Mutational analysis of a minibinder for an ArsR-type helix-turn-helix protein

The target is an HTH arsR-type domain-containing protein from Streptomycetaceae, possibly a single domain of it: MPTDHPRERGQALALAPILRAIADENRLLLIMLLGQRTRTVKELQEATGLSQPLVSHHLTNLRKQSLVTVTQSGRTHQYSLCCDTLAESVRLLLDLTTGEVAHASEPTENACDGG

The starting binder is a helical design of 94 residues: DEERRRRRRRIEREAERILREMRRMRRAFLRRLRRNGSEEDRQRYRFFKILFAGFVLIYVLIQRRGLSDELERAFRRLKRLYRRFRRAMRRAAQ

Predicted complex (target, then binder):
């Protein structure tokens, strides 16, 4: 059989940036904390012991992959998980979505539940 | 409804057990990589991190949205990959 698999190759290309984003210990810790509730950068610093620049760096990486969203509340920024994007990442990780490649597309409007 | 809640609790407990086991494995991996990290060991650790991330994501999604048929299937698939990984690790240690 040919070794050229366009569908599987397309899925691997879509997976690479997502895998890099979630296969980092610090970013997984942030995902777990945001899974409990929305948090500010200061709250994430306090919970992790990481410096503000490092927390902000990791949040930027997660935001680029649409895994978190940010909302401004007064002068503070609140970070939330994008649960629809997380679910899509799991599907891609395990090849659960047939024929669809996850791109850096717009997150759904309700991807990040408060509840 | 009641059946789904029972399955959810069962899967949550199983995921928690697996994640605790993987945290112990992770510590052992990091000690080995610090002392004597071959490229093969680094490759194994990269794959381990992917499995670990998968279980964390599924667990968080179950906690936030409840159990779905898709999440249950994802959990079973990930468990199969994890079991294969563990067998390969045991064979490499022998």
């Amino acid at each position: 059989m040919p070794t050229d698999h366009p569908r599987e190759r397309g899925q691997a290309l879509a997976l690479a940036p997502i895998l890099r984003a979630i296969a980092d210990e610090n970013r997984l810790l942030l995902i777990m904390l945001l899974g409990q509730r929305t948090r500010t950068v200061k709250e994430l610093q306090e919970a992790t012991g990481l410096s503000q620049p490092l927390v902000s760096h990791h949040l930027t990486n997660l935001r680029k992959q649409s895994l978190v969203t940010v909302t401004q509340s007064g002068r503070t920024h609140q970070y939330s998980l994008c649960c629809d994007t997380l679910a899509e990442s799991v599907r891609l990780l395990l090849d659960l979505t047939t024929g669809e490649v996850a791109h850096a597309s717009e997150p759904t409007e309700n991807a990040c539940d408060g509840g | 409804d009641e059946e789904r809640r029972r399955r959810r609790r069962r899967i949550e407990r199983e995921a928690e057990r697996i994640l605790r086991e993987m945290r112990r494995m992770r510590r052992a991996f990091l000690r080995r990589l610090r002392r004597n990290g071959s490229e093969e060991d680094r490759q194994r650790y990269r794959f381990f991190k992917i499995l670990f991330a998968g279980f964390v994501l599924i667990y968080v999604l179950i906690q936030r949205r409840g159990l779905s048929d898709e999440l249950e299937r994802a959990f079973r698939r990930l468990k199969r990959l994890y079991r294969r990984f563990r067998r390969a690790m045991r064979r490499a240690a022998q």

The site is mostly helical and draws on two stretches of the target, L19 to Q36 and L81 to E100, which mix hydrophobic and polar side chains. All structures and changes in binding described here come from computation, and none has been checked by measurement. Mutations always refer to the binder, and each variant is compared with the parent, the best design up to that point. The first parent is the starting design, which the calculation cannot place on the target with confidence.

(1) L61Y+R64Y+R65W, written in full as L61->Y + R64->Y + R65->W, puts aromatic rings at the end of helix 2 and in the following loop. None of the old residues has a dependable contact. The predicted effect is negative. The binder still lacks a settled position, so contacts cannot explain the decline, and the parent stays.

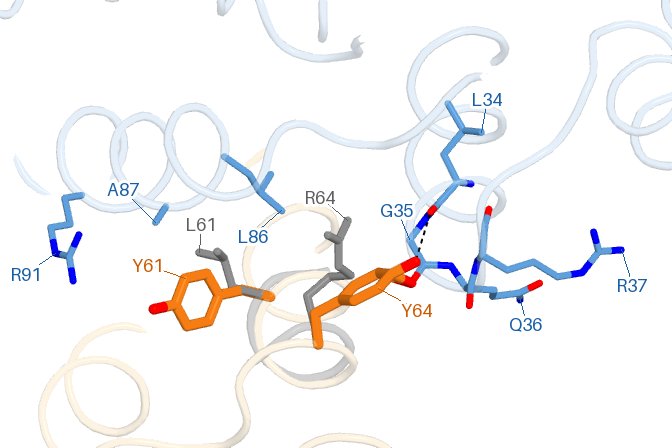
R64->Y and L61->Y near target G35, Q36, L86 and A87, with the old binder laid onto the new pose, old side chains in gray, new ones in orange and target residues in blue. Throughout, dashed lines are the polar contacts of just the one model drawn; the discussion ignores those that don't recur across predictions.

(2) R26->L exchanges a charged residue in helix 1, with no established partner, for a hydrophobic one. The mutation is predicted to be harmless, but brings no gain. With placement uncertain before and after, it says little about this position and is not kept.

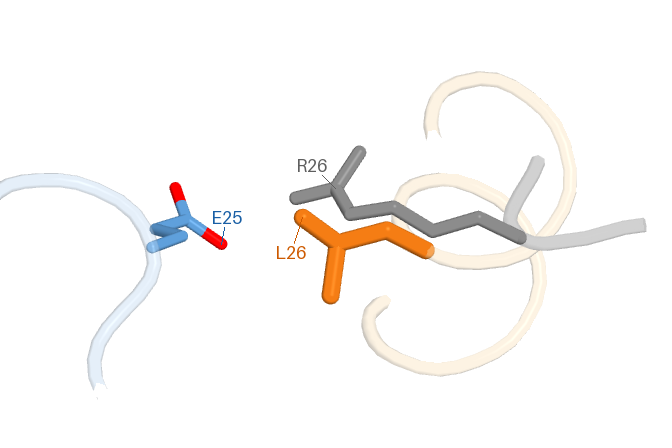
R26->L beside target E25.

(3) L61->Y + R64->N + R77->S enlarges a helix 2 side chain and removes charges from the loop and helix 3, again without known contacts. The variant is disfavored by the calculation and dropped. Its binding mode remains undefined, and no single mutation can be blamed.

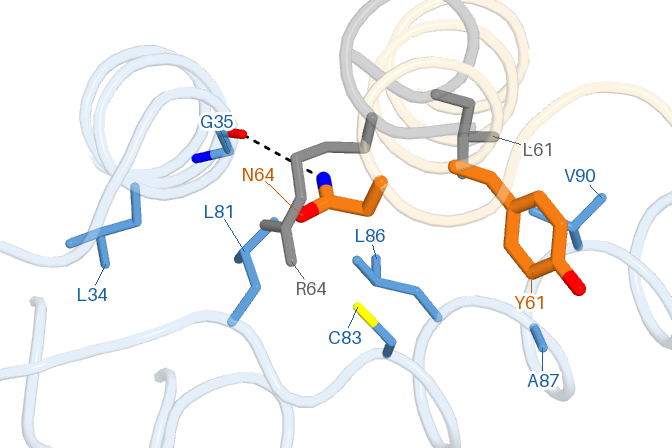
R64->N and L61->Y near target L34, G35, C83, L86 and A87.

(4) R65->H replaces a long, positively charged loop residue, whose partners are undetermined, with a shorter ring. This is predicted to diminish binding. No reliable complex emerges to show why, and R65 stays.

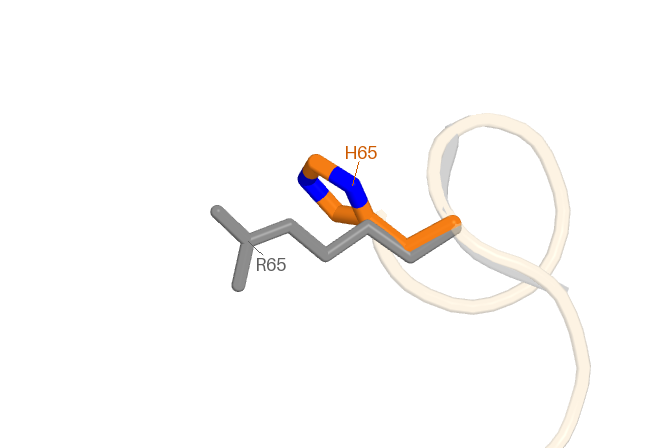
R65->H, with the old binder laid onto the new pose and no target residue close enough to draw.

(5) G54->V + V60->A + R64->A adds a side chain in helix 2 and trims two others, one in that helix and one in the loop, none with a defined contact. The predicted effect is strongly positive, and the variant becomes the parent. The binder now has a well-defined position: V54 rests against target L93 and L94, A60 against target I31, and A64 against target G35, with which it forms a backbone-to-backbone hydrogen bond. Valine plausibly supplies missing hydrophobic surface while the alanines let the chains approach closely, although the credit belongs to the group.

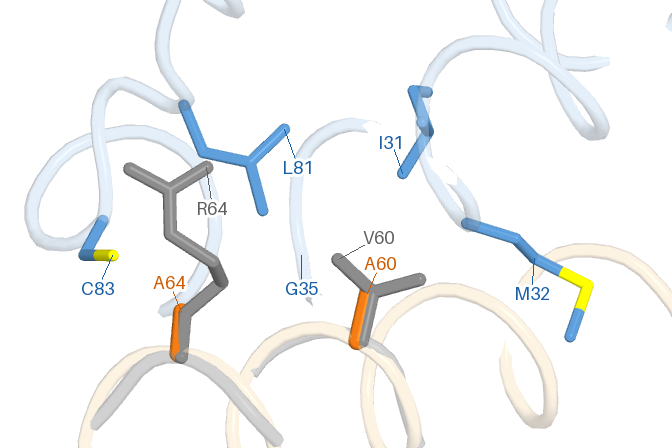
R64->A and V60->A near target I31, M32, G35, L81 and C83.

(6) V54->F + Q63->L + S68->K alters the valine lying against target L93 and L94, a helix 2 glutamine that grazes target G35, and a loop serine with no lasting target contact. The combination is predicted to diminish binding sharply and is discarded. F54 meets target L19, S89, V90 and L93 but no longer L94, L63 leans on G35, and K68 finds no steady partner. The ring may be too large for its space, though the mutations are not separated here.

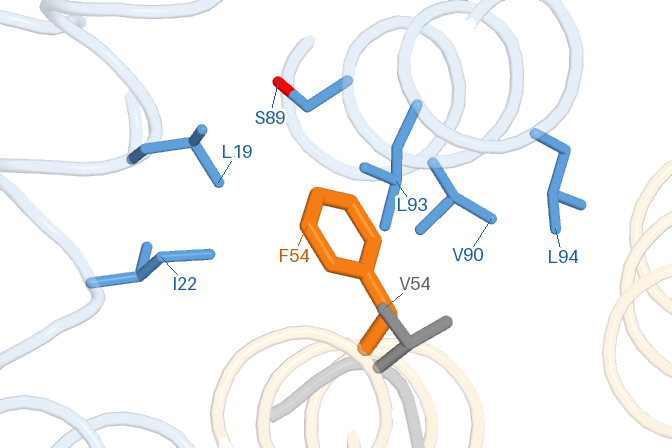
V54->F among target L19, I22, S89, V90, L93 and L94.

(7) L81->A shortens a helix 3 residue that only brushes target T97. The calculation favors it, and it is carried forward. A81 remains just as marginal, but binder L51 gains contact with T97, while binder L57 loses target I22. Removing bulk may let helix 2 settle a little differently on the target.

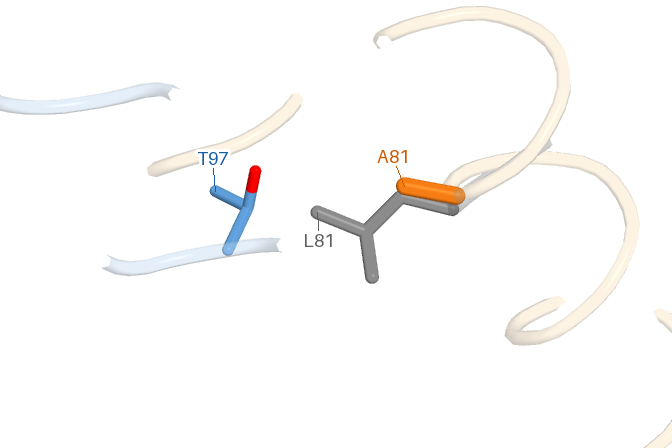
L81->A beside target T97.

(8) Q63->M changes a helix 2 residue that in this parent lies against target G35. The predicted effect is neutral, and the parent is retained. Methionine reaches target M32 and Q36 as well as G35, so a wider set of contacts does not in itself improve a design.

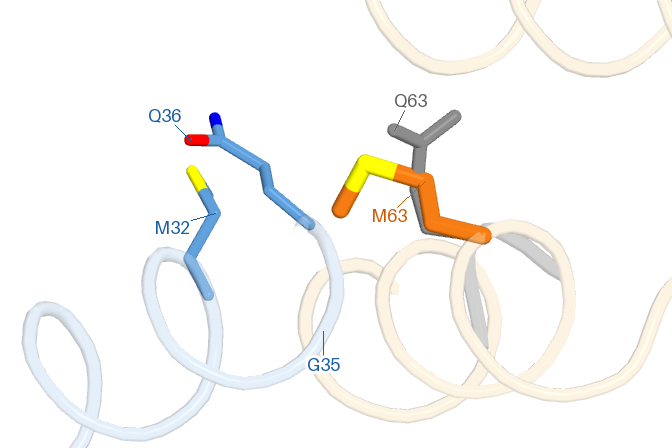
Q63->M with target M32, G35 and Q36.

(9) R77->Y replaces a helix 3 arginine that lies along target L94, forms a salt bridge with target D95 and hydrogen-bonds to target T98. It is predicted to be very harmful and is rejected. The binder can no longer be placed reliably. Arginine probably suits this spot because it combines a flexible hydrocarbon stem with a charged tip, a pairing that tyrosine cannot reproduce.

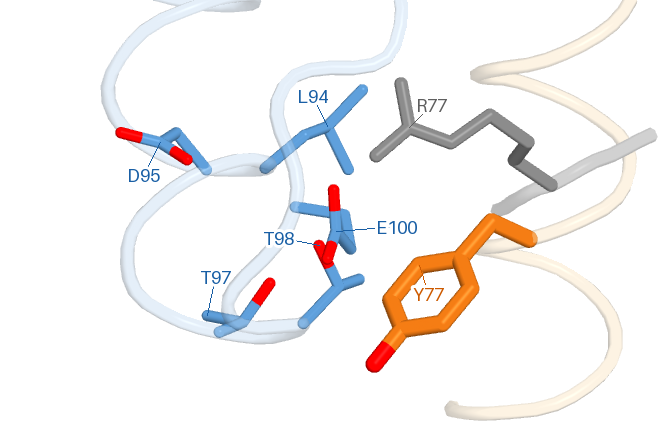
R77->Y near target L94, D95, T97, T98 and E100.

(10) V54->I + A60->L + R65->N enlarges the residues facing target L93, L94 and I31, and removes a loop arginine that touches target C83 and forms a salt bridge with target D84. The calculation strongly disfavors the variant, so the parent stands. The defined binding mode disappears. Crowding along helix 2, loss of the charge pair, or both could be responsible.

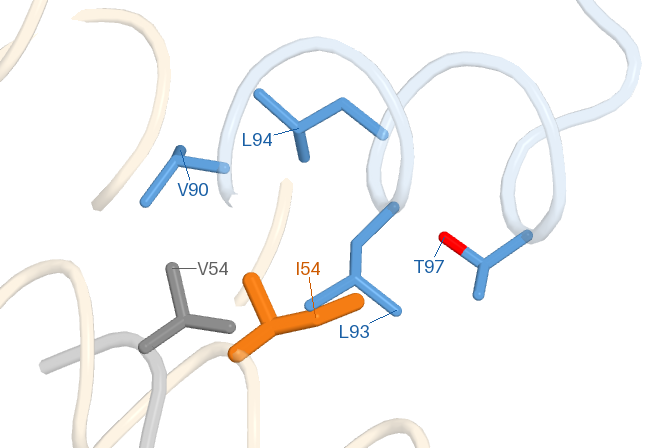
V54->I near target V90, L93, L94 and T97.

(11) A53->K introduces a long, charged side chain where a helix 2 alanine sits against target I22 and L28. The predicted effect is strongly negative, and alanine stays. No dependable complex remains, probably because lysine brings both bulk and a charge that is costly to bury between hydrophobic residues.

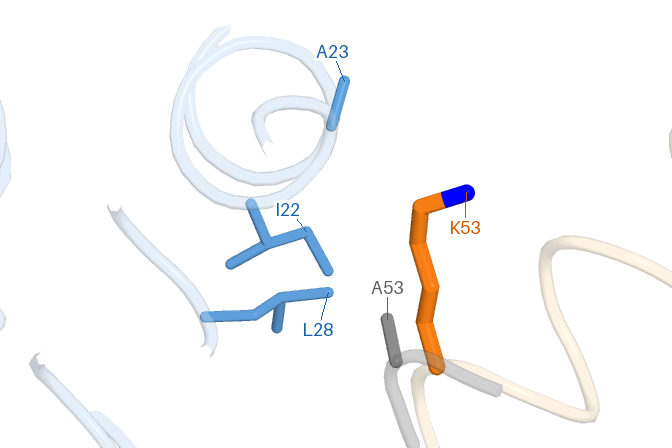
A53->K near target I22, A23 and L28.

(12) A53->M places a long but uncharged side chain at the same contact with target I22 and L28. It is predicted to diminish binding, though less severely than lysine, and is not kept. M53 retains both partners and adds target A23, but binder I50 loses target L19. Extra length therefore seems costly even when the chemistry matches, perhaps because it displaces the neighboring turn of the helix.

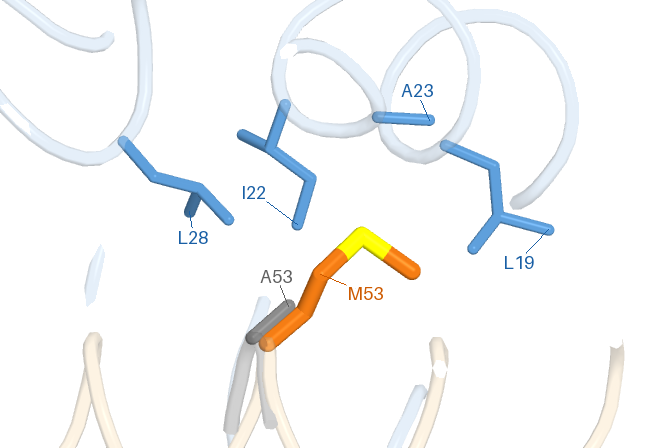
A53->M with target L19, I22, A23 and L28.

(13) A64->Q lengthens the loop residue that sits against target G35 and shares a backbone hydrogen bond with it. The mutation is strongly disfavored by the calculation and set aside. Glutamine hydrogen-bonds to the backbone of target L34 and G35 and touches target C83, but the backbone-to-backbone bond is gone. Binder Y59 also loses target M32, and binder A60 loses target I31, suggesting that the larger residue props the end of helix 2 away from the surface.

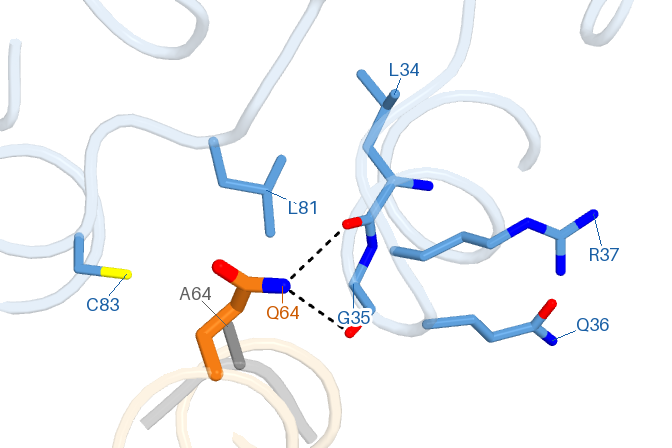
A64->Q with target L34, G35, Q36, L81 and C83.

(14) L19->E + L51->V + I58->E changes a helix 1 leucine with no steady target contact and two helix 2 residues, L51 against target T97 and I58 against target V90. The predicted effect is strongly negative, leaving the parent in place. V51 keeps T97, but E58 only skims V90, and E19 only skims target M32. Binder Y59 loses M32, while binder L57 regains target I22. A carboxylate beside hydrophobic V90 is a plausible cause, but the other mutations may contribute.

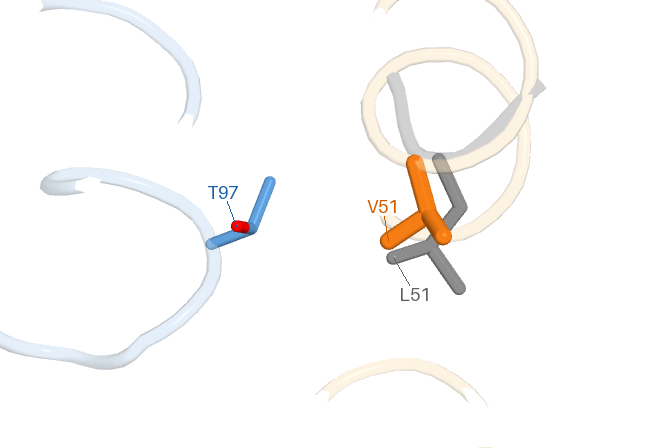
L51->V beside target T97.

(15) V54->F, now on its own, replaces the valine against target L93 and L94. It is predicted to be very harmful and is again discarded. F54 holds only L93. Binder F47 and I50 lose target T97, and I50 also loses target L19, although binder L57 regains target I22. The ring appears to unseat the early part of helix 2, which could also account for much of the decline in variant 6.

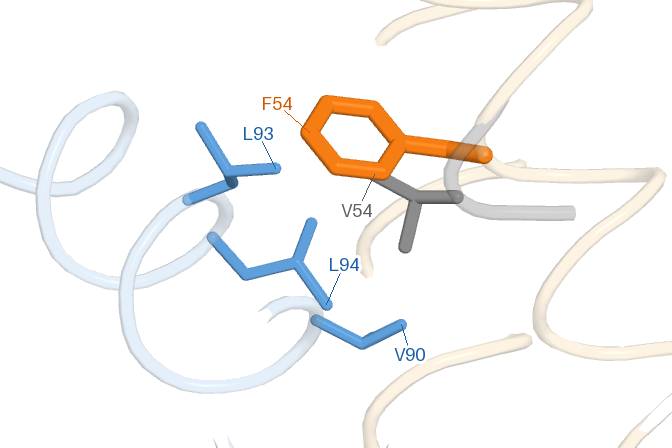
V54->F with target V90, L93 and L94.

(16) A60->W puts the largest side chain in place of the helix 2 alanine touching target I31. It is predicted to diminish binding greatly, and A60 is retained. The binder loses its defined position, most likely because the helix passes too close to the target here to admit an indole ring.

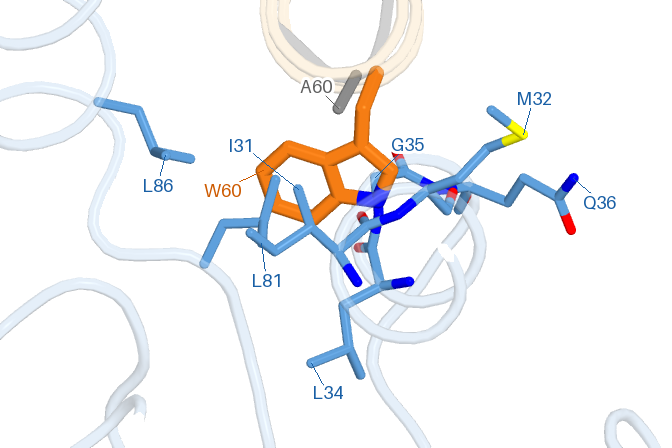
A60->W near target I31, M32, G35, L81 and L86, with the variant laid onto the earlier design's pose.

(17) A74->D adds a negative charge in helix 3, where alanine makes only glancing contact with target V90 and L94. The mutation is predicted to boost binding, and the variant becomes the parent. D74 sits more fully against both residues, but this does not explain why a carboxylate should suit hydrophobic neighbors. Nearby positive charge, such as target R91, might help, although no salt bridge from D74 is seen.

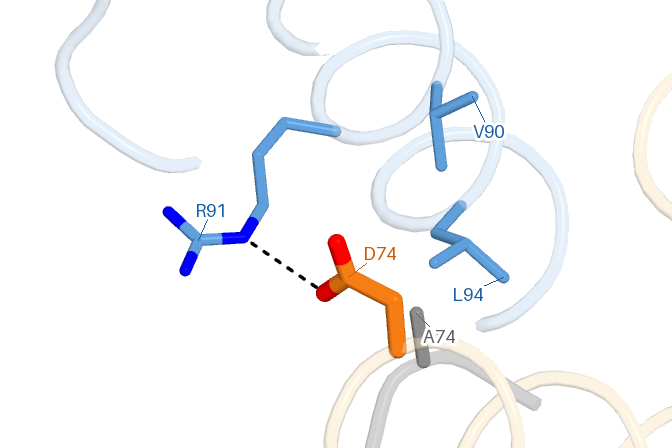
A74->D with target V90, R91 and L94.

(18) A53->L + A60->H + A64->N enlarges the alanines that face target I22 and L28, target I31, and target G35, respectively. The calculation strongly disfavors the combination, and it is not adopted. No reliable placement survives. Individual effects are unresolved, but the result agrees with the predicted cost of enlarging each position separately.

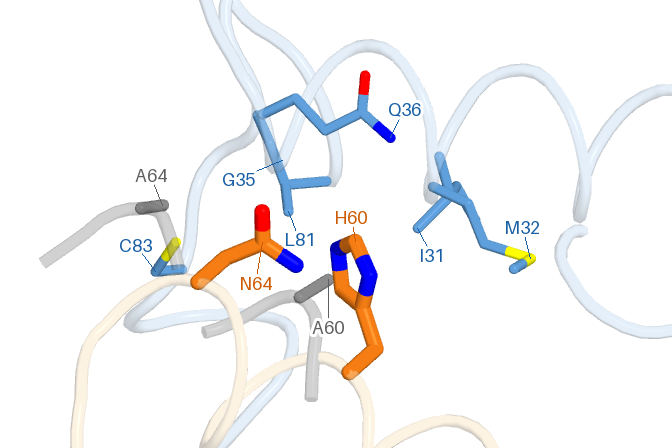
A60->H and A64->N near target I31, M32, G35, Q36 and C83.

The best design overall is variant 17, which carries G54->V + V60->A + R64->A + A74->D + L81->A. It has a confidently modelled interface and is predicted to bind far better than the starting design.

Its sequence is: DEERRRRRRRIEREAERILREMRRMRRAFLRRLRRNGSEEDRQRYRFFKILFAVFVLIYALIQARGLSDELERDFRRLKRAYRRFRRAMRRAAQ

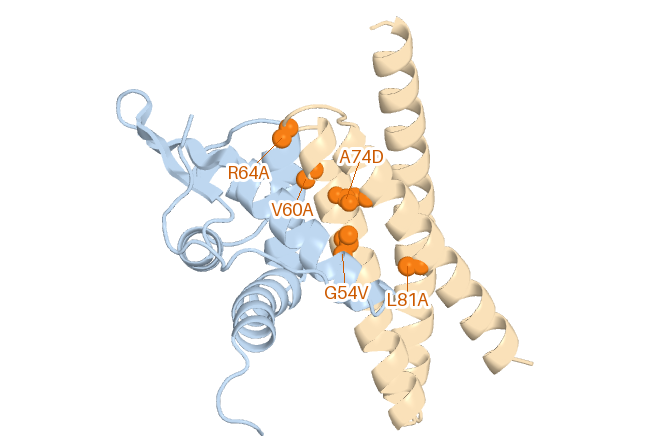
The final complex, with the target in pale blue, the binder in pale orange and side chains that differ from the start as orange spheres.

For this target, the predictions favor a hydrophobic helix held close to the surface. They favor alanine at binder positions 53, 60 and 64, opposite target I22 and L28, I31, and G35, and a medium-sized valine at 54 against target L93 and L94. Larger hydrophobic residues surround these positions: binder F47, I50 and L51 cover target T97, F52 and V56 meet target L28 and M32, and L57, I58 and L61 span target I31, C83, L86, A87 and V90. Most of these were not varied individually.

Charged residues complete the modelled interface. Binder R77, facing target D95, T98 and E100, has the clearest support. Binder R65, E70 and R26 pair with target D84, R91 and E25, though their separate value in this complex is untested. In helix 3, aspartate at 74 and alanine at 81 are each favored. The predictions argue against larger residues at 53, 60 and 64, phenylalanine at 54, tyrosine at 77 and, less certainly, a charge at 58. Where the fit is already close, a bigger side chain can gain local contacts while costing others along the helix.